Mutations in a nanobody against an XRE family transcriptional regulator

The target is an XRE family transcriptional regulator from Devosia: MTLPIDPARRSPKGDHNRRIALGLELEQFAVEAGVELEALRQYELTSPDQDFDLAVADRVGRALERLEAHPPPSQRVVT

The starting nanobody, numbered sequentially along its chain: QVQLVESGGGSVQPGESLRLSCQASGRGANLNLMAWYRQAPGKQRELVARIARGGYTNYGDSAWGRFTISRDNTRNTVYLQMTSLNVEDTAVYYCNGIRVDPENGDDLSEYWGRGTQVTVSS

This is the structural model for those sequences.
């Protein structure tokens, strides 16, 4: 476990890009991070002039670190 | 800055196998995510499979159970092993890659190859 990053210093855009880079769908990532789907969606859509939910940011950051270290099993993607 | 070059396409008969390769080159060629898409004439481009640097994979419906994606990070190369091919697999197969800048996570780039033709006919 790495030292925690202050959730207020996270970048929603950067975190969104890291999820994309992992190849994880929004719904799957919401489950992995333990956040509601709509809360995650709003976090990833946060504009530069909006505050964001720090609890969501913290869970997102922790999930990214975990999944980057230990990816989940392969899955079928329905588009 | 990154170039993707596909190879391994060709003509085969139903039931046969093919292995596609795609090599990334240039600055930043160690891509975070690599993928195969395909487009048959008159159809929309669809995801076939994708694989993250860490090995996590996703498969589209058309590929599940028949195709296997893998990557060799030392060669910056992604492969698609296709088995039990049928006529519906005839398409141009495109390599795709995504890079997230390790110094600036807000900087995401996407790259596409020119495609390689796969034709399945008796």

All structures and outcomes here are computed, so each verdict describes the quality of a predicted interface and rests on no experiment.

Round 1. G105Y replaces a CDR3 glycine whose backbone hydrogen-bonds to target Asn17. The mutant comes out far ahead of the starting design in the prediction and becomes the running best. Tyr105 keeps the backbone bond and lays its ring against Gly14 and Arg18 on a target helix, while binder Tyr56 gains contact with target Gly23. The ring probably covers helical surface that glycine leaves bare.

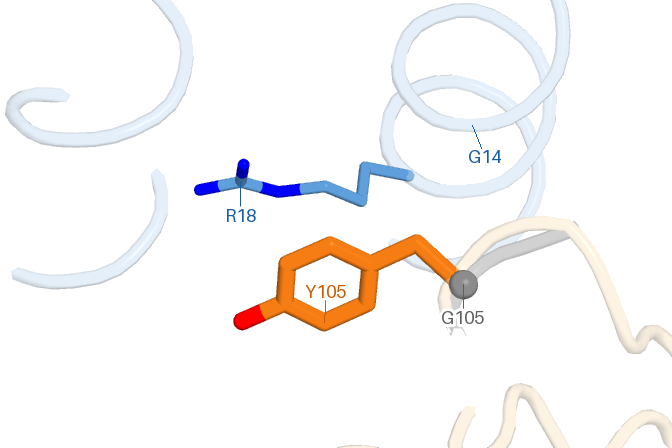
G105Y beside target Gly14 and Arg18, with the old residue gray, the new one orange and the target blue. Here and below, any dashes link polar atoms that lie close in one sampled model; the text counts only contacts that most of the models share.

Round 2. R50Y/T57K/N58K alters CDR2, where Arg50 bonds to the backbone of target Gly23 and pairs with Glu25, Thr57 hydrogen-bonds to target Ser74 and Gln75, and Asn58 touches target Val77. The score is about level, and the running best stands. Lys58 takes over the salt bridge to Glu25 and Tyr50 keeps the Gly23 bond, but Lys57 loses the side-chain bond to Ser74. Gains and losses may cancel.

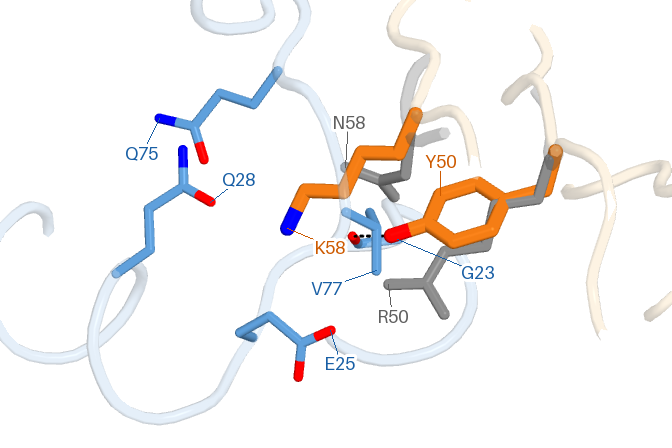
N58K and R50Y near target Gly23, Glu25, Gln75 and Val77.

Round 3. In Y56H/Y59Q/L108W, the outgoing Tyr56 lies against target Gly23, Leu24 and Pro72 to Ser74 and hydrogen-bonds to Gln28. Tyr59 shares a backbone bond with target Val77, and Leu108 rests on target Asn17 and Ile20. The variant is far inferior by the score and is dropped. The model cannot place it reliably on the target, so no contacts are available to show which mutation is responsible.

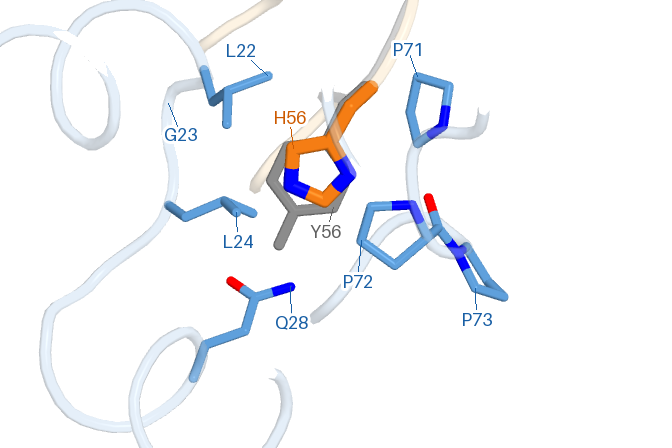
Y56H with target Gly23, Leu24, Gln28, Pro72 and Pro73.

Round 4. R50Y alone replaces the arginine that holds target Gly23 and forms a salt bridge with Glu25. The prediction is essentially a tie, leaving the running best in place. Tyr50 preserves the Gly23 contacts and hydrogen-bonds to Glu25, although binder Leu33 no longer reaches Gly23. A neutral hydrogen-bond donor seems to serve here about as well as a positive charge.

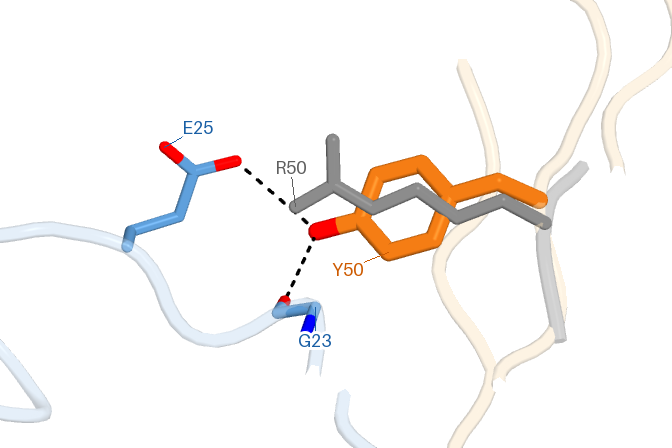
R50Y beside target Gly23 and Glu25.

Round 5. N32M changes a CDR1 asparagine that sits against target Ala21. By the model, the mutant is less likely to bind, and Asn32 stays. Methionine touches the same alanine, so the contacts do not explain the loss.

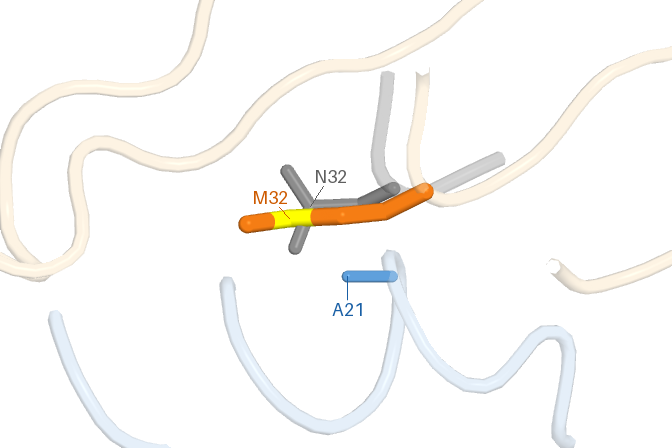
N32M next to target Ala21.

Round 6. G54S/Y56F/N58F changes a glycine that grazes target Pro71, the tyrosine bonded to target Gln28 and the asparagine on target Val77. The result is on a par with the running best and is not adopted. Ser54 settles against Pro71, Phe56 retains the ring packing without the Gln28 bond, and Phe58 lies on target Glu25. The hydroxyl of Tyr56 may be dispensable, though the other mutations could be compensating.

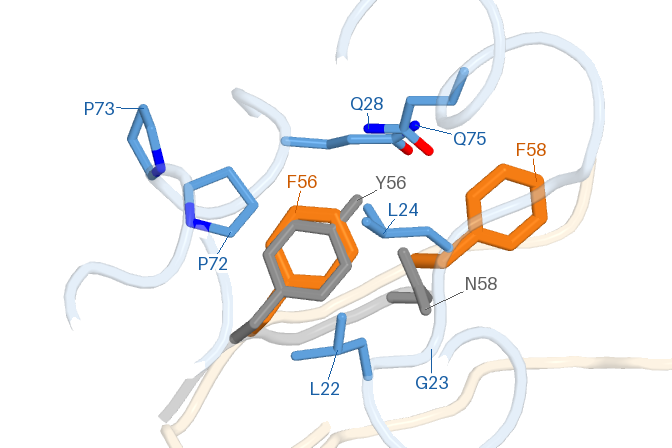
Y56F and N58F with target Gly23, Leu24, Gln28, Pro72 and Gln75.

Round 7. N58T/D106I/D107S involves Asn58, on target Val77, and two CDR3 aspartates. Asp106 hydrogen-bonds to target Ser11, Gly14 and Asn17 and leans on Lys13, whereas Asp107 only brushes Asn17. The variant comes out behind in the prediction and is discarded. Thr58 and Ser107 make much the same contacts as before, but Ile106 loses the bonds to Ser11 and the Gly14 backbone. Their loss is the likeliest cause, although D106I is not tested alone.

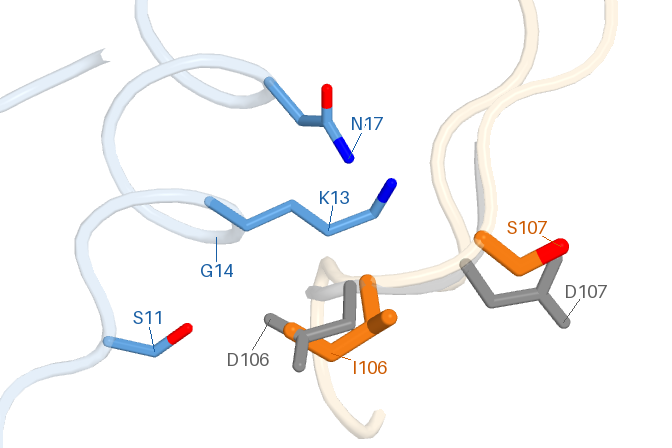
D106I and D107S near target Ser11, Lys13, Gly14 and Asn17.

Round 8. Y56W enlarges the ring that lies between the target's Gly23–Leu24 and Pro72–Ser74 loop segments and bonds to Gln28. It is inferior by the score, so tyrosine remains. Trp56 reaches target Pro71 and Gln75 and bonds to the backbone of Leu22, giving up Gly23 and Gln28. Despite its wider reach, the indole may be too bulky to sit well between the loops.

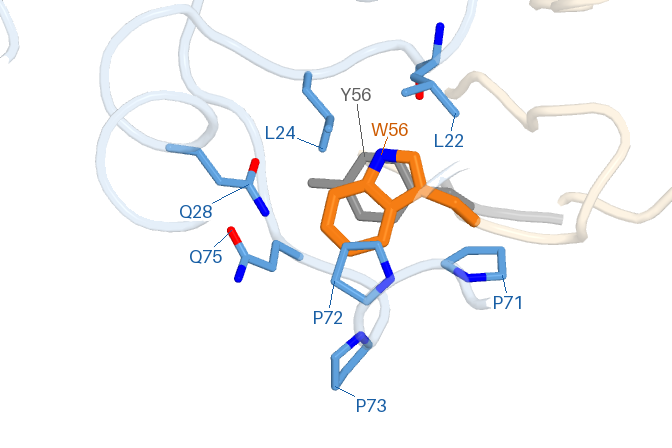
Y56W among target Leu22, Leu24, Gln28, Pro71 to Pro73 and Gln75.

Round 9. A52L lengthens a small CDR2 side chain that meets target Leu22. The model makes this design far less likely to bind, and it is rejected. Leu52 touches both Leu22 and Pro71 of the target, but binder Tyr56 leaves target Gly23 and Leu24 for Pro71, and binder Leu33 also parts from Gly23. The added bulk probably pushes neighbouring side chains off this loop.

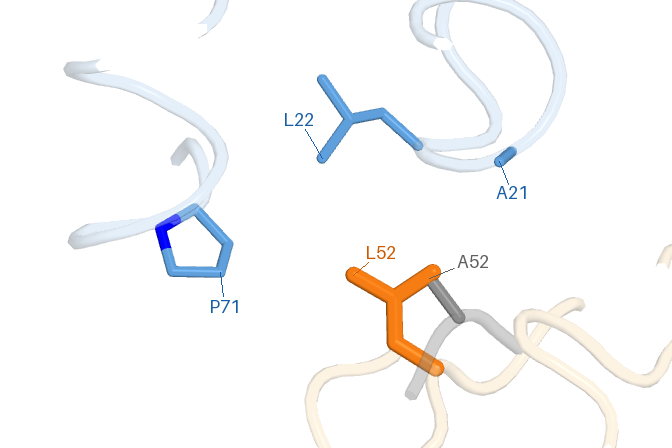
A52L with target Ala21, Leu22 and Pro71.

Round 10. N58I/Y105D/L108F replaces the asparagine on target Val77, the tyrosine on target Gly14 and Arg18, and the leucine on target Asn17 and Ile20. The design falls far behind in the prediction and is not kept. No dependable arrangement of the complex emerges. Disturbing two residues that face the same helix is a plausible cause, but the effects cannot be separated.

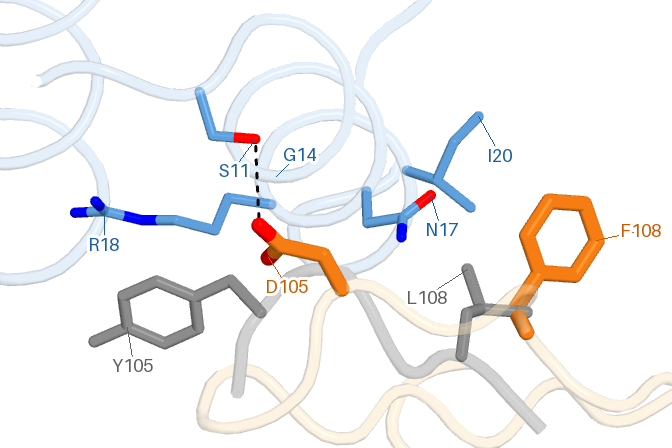
Y105D and L108F near target Gly14, Asn17, Arg18 and Ile20.

Round 11. A29S/R99G/E103S changes CDR1 and CDR3 residues that have no persistent contact with the target. The variant is inferior by the score and is set aside. The new residues also stay off the target, yet binder Ala52 and Tyr56 lose target Leu22 and Gly23 respectively, and binder Ile98 gains target Ile20. An indirect effect on loop shape is possible, but the contacts give no clear explanation.

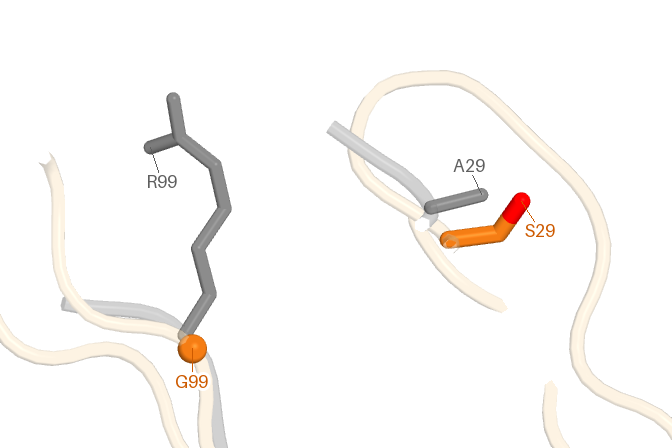
A29S and R99G, with no target residue near enough to draw.

Round 12. Y56F/N58L/I98V acts on the tyrosine bonded to target Gln28, the asparagine beside target Val77 and an isoleucine that scarcely reaches target Ile20. It comes out behind the running best in the prediction and is dropped. Phe56 loses the Gln28 bond, both it and Leu58 pick up target Gln75, and Val98 remains marginal. The added nonpolar contact apparently fails to offset what is lost, though no single mutation can be blamed.

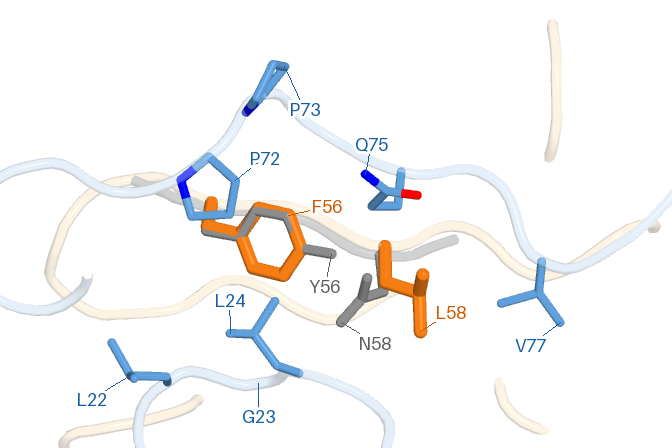
Y56F and N58L with target Leu24, Pro72, Pro73, Gln75 and Val77.

Round 13. Y105D, now on its own, replaces the ring that covers target Gly14 and Arg18. The mutant is less likely to bind, by the model, and Tyr105 is retained. Asp105 still touches both residues and keeps the backbone bond to target Asn17, but its carboxylate lies close to target Asp15. Repulsion and a smaller surface probably outweigh any attraction to Arg18. The steeper fall in round 10 suggests that N58I, L108F or both add harm there.

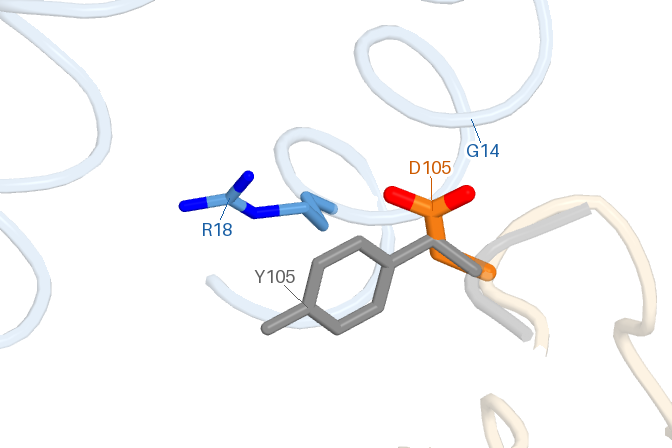
Y105D beside target Gly14 and Arg18.

Round 14. D107L replaces an aspartate that only skims target Asn17. The score hardly moves, and the running best is unchanged. Leu107 is just as peripheral, which probably explains why exchanging a charge for a hydrocarbon matters so little. This tolerance also points away from D107S as the cause of the loss in round 7.

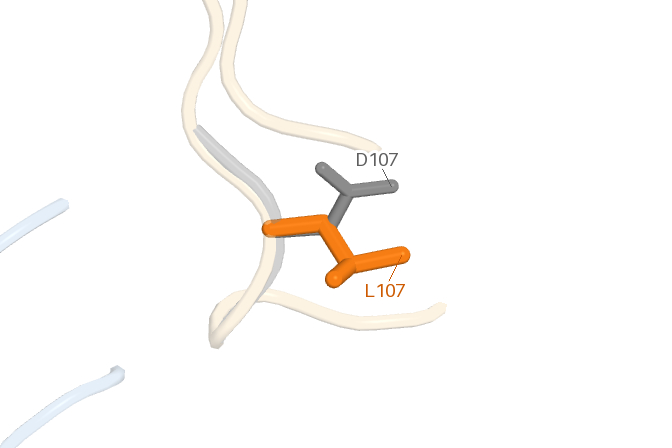
D107L, with no target residue close enough to show.

Round 15. Y56L/Y59W/L108S changes the tyrosine between the target loops, the tyrosine whose backbone pairs with target Val77, and the leucine on target Asn17 and Ile20. The combination is inferior by the score and is not carried forward. Leu56 holds only target Leu24 and Pro72, while Trp59 adds contacts with target Ser74 and Gln75. Ser108 loses Ile20 and hardly reaches Asn17. Reduced packing at binder position 56 or 108 could account for the decline.

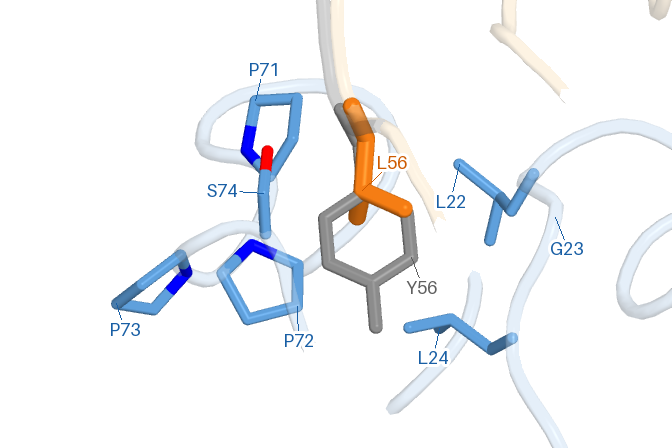
Y56L with target Leu22 to Leu24 and Pro71 to Ser74.

Round 16. Y56L alone removes the ring that spans target Gly23, Leu24 and Pro72 to Ser74 and bonds to Gln28. It finishes about even in the prediction, and the running best keeps its tyrosine. Leu56 again touches only Leu24 and Pro72, so a hydrophobic contact with these target residues seems sufficient. The loss in round 15 therefore more probably involves L108S or Y59W.

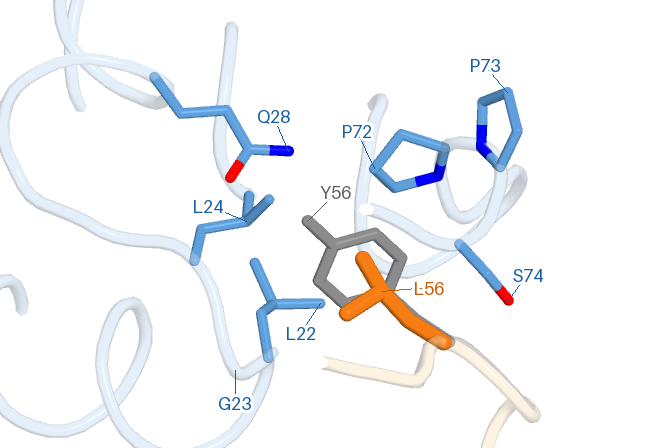
Y56L with target Gly23, Leu24, Gln28 and Pro72 to Ser74.

Round 17. Y56R puts a positive charge in place of the same tyrosine, next to target Leu24, Pro72 and Pro73. By the model, binding becomes less likely, and the mutation is discarded. Arg56 keeps the tyrosine's packing partners and trades the bond to target Gln28 for bonds to the backbone of Leu22 and Gly23. These probably do not repay the cost of drawing a charged group out of water into largely nonpolar surroundings.

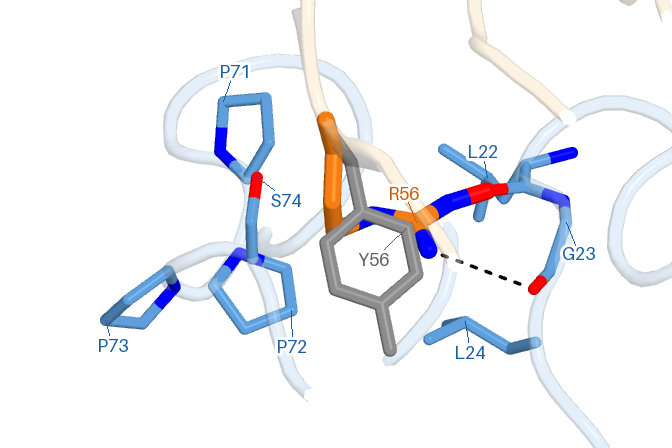
Y56R among target Leu22 to Leu24 and Pro71 to Ser74.

Round 18. R50Y/G54S/N58K replaces the arginine on target Gly23 and Glu25, the glycine near target Pro71 and the asparagine on target Val77. The design is superior by the score and becomes the running best. Tyr50 keeps the Gly23 bond, Ser54 rests on Pro71, and Lys58 lies against Glu25 in a salt bridge. Binder Ile98 gains target Ile20, while binder Leu33 and Ala52 lose their contacts. This design differs from that of round 2 only in having Ser54 and keeping Thr57, so the Pro71 contact, the preserved bond to target Ser74 or both may supply the advantage.

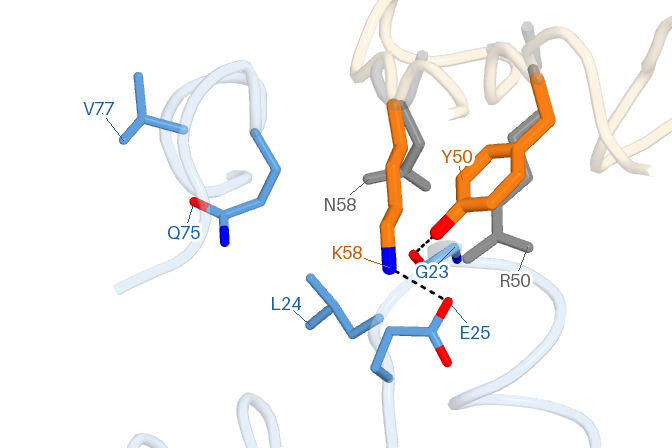
R50Y and N58K near target Gly23, Leu24, Glu25, Gln75 and Val77.

The best design overall is that of round 18, carrying R50Y/G54S/N58K/G105Y: QVQLVESGGGSVQPGESLRLSCQASGRGANLNLMAWYRQAPGKQRELVAYIARSGYTKYGDSAWGRFTISRDNTRNTVYLQMTSLNVEDTAVYYCNGIRVDPENYDDLSEYWGRGTQVTVSS

It comes out far ahead of the starting nanobody in the prediction, and its interface is modelled with moderate confidence.

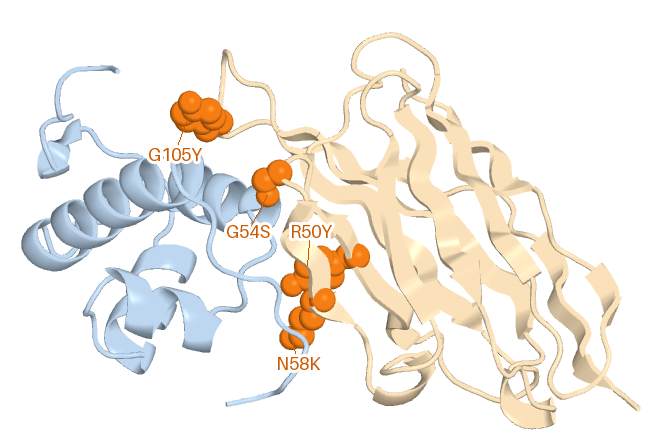
The final complex, with the target pale blue, the binder pale orange and side chains that differ from the start as orange spheres.

The predictions favor a binder that covers the target helix from Lys13 to Ala21, mainly with CDR3, and the loops around Gly23 and Pro72 with CDR2. On the helix side, the clearest gain comes from tyrosine at binder position 105, where glycine and aspartate both do worse. Binder Asn32 is preferred to methionine. The hydrogen-bonding Asp106 and the aliphatic Leu108 also appear worth keeping, though that evidence comes from combined mutations, whereas position 107 accepts either aspartate or leucine.

On the loop side, the model prefers a small residue at binder position 52 and an uncharged, largely hydrophobic one such as tyrosine or leucine at 56. Position 50 can bond to the target backbone through either arginine or tyrosine. The best combination joins Tyr50 with Ser54, Thr57 and a Lys58 that pairs with target Glu25. The predictions argue against leucine at 52, tryptophan or arginine at 56 and a negative charge at 105, and they caution against assuming that binder loop residues outside the interface are free to change.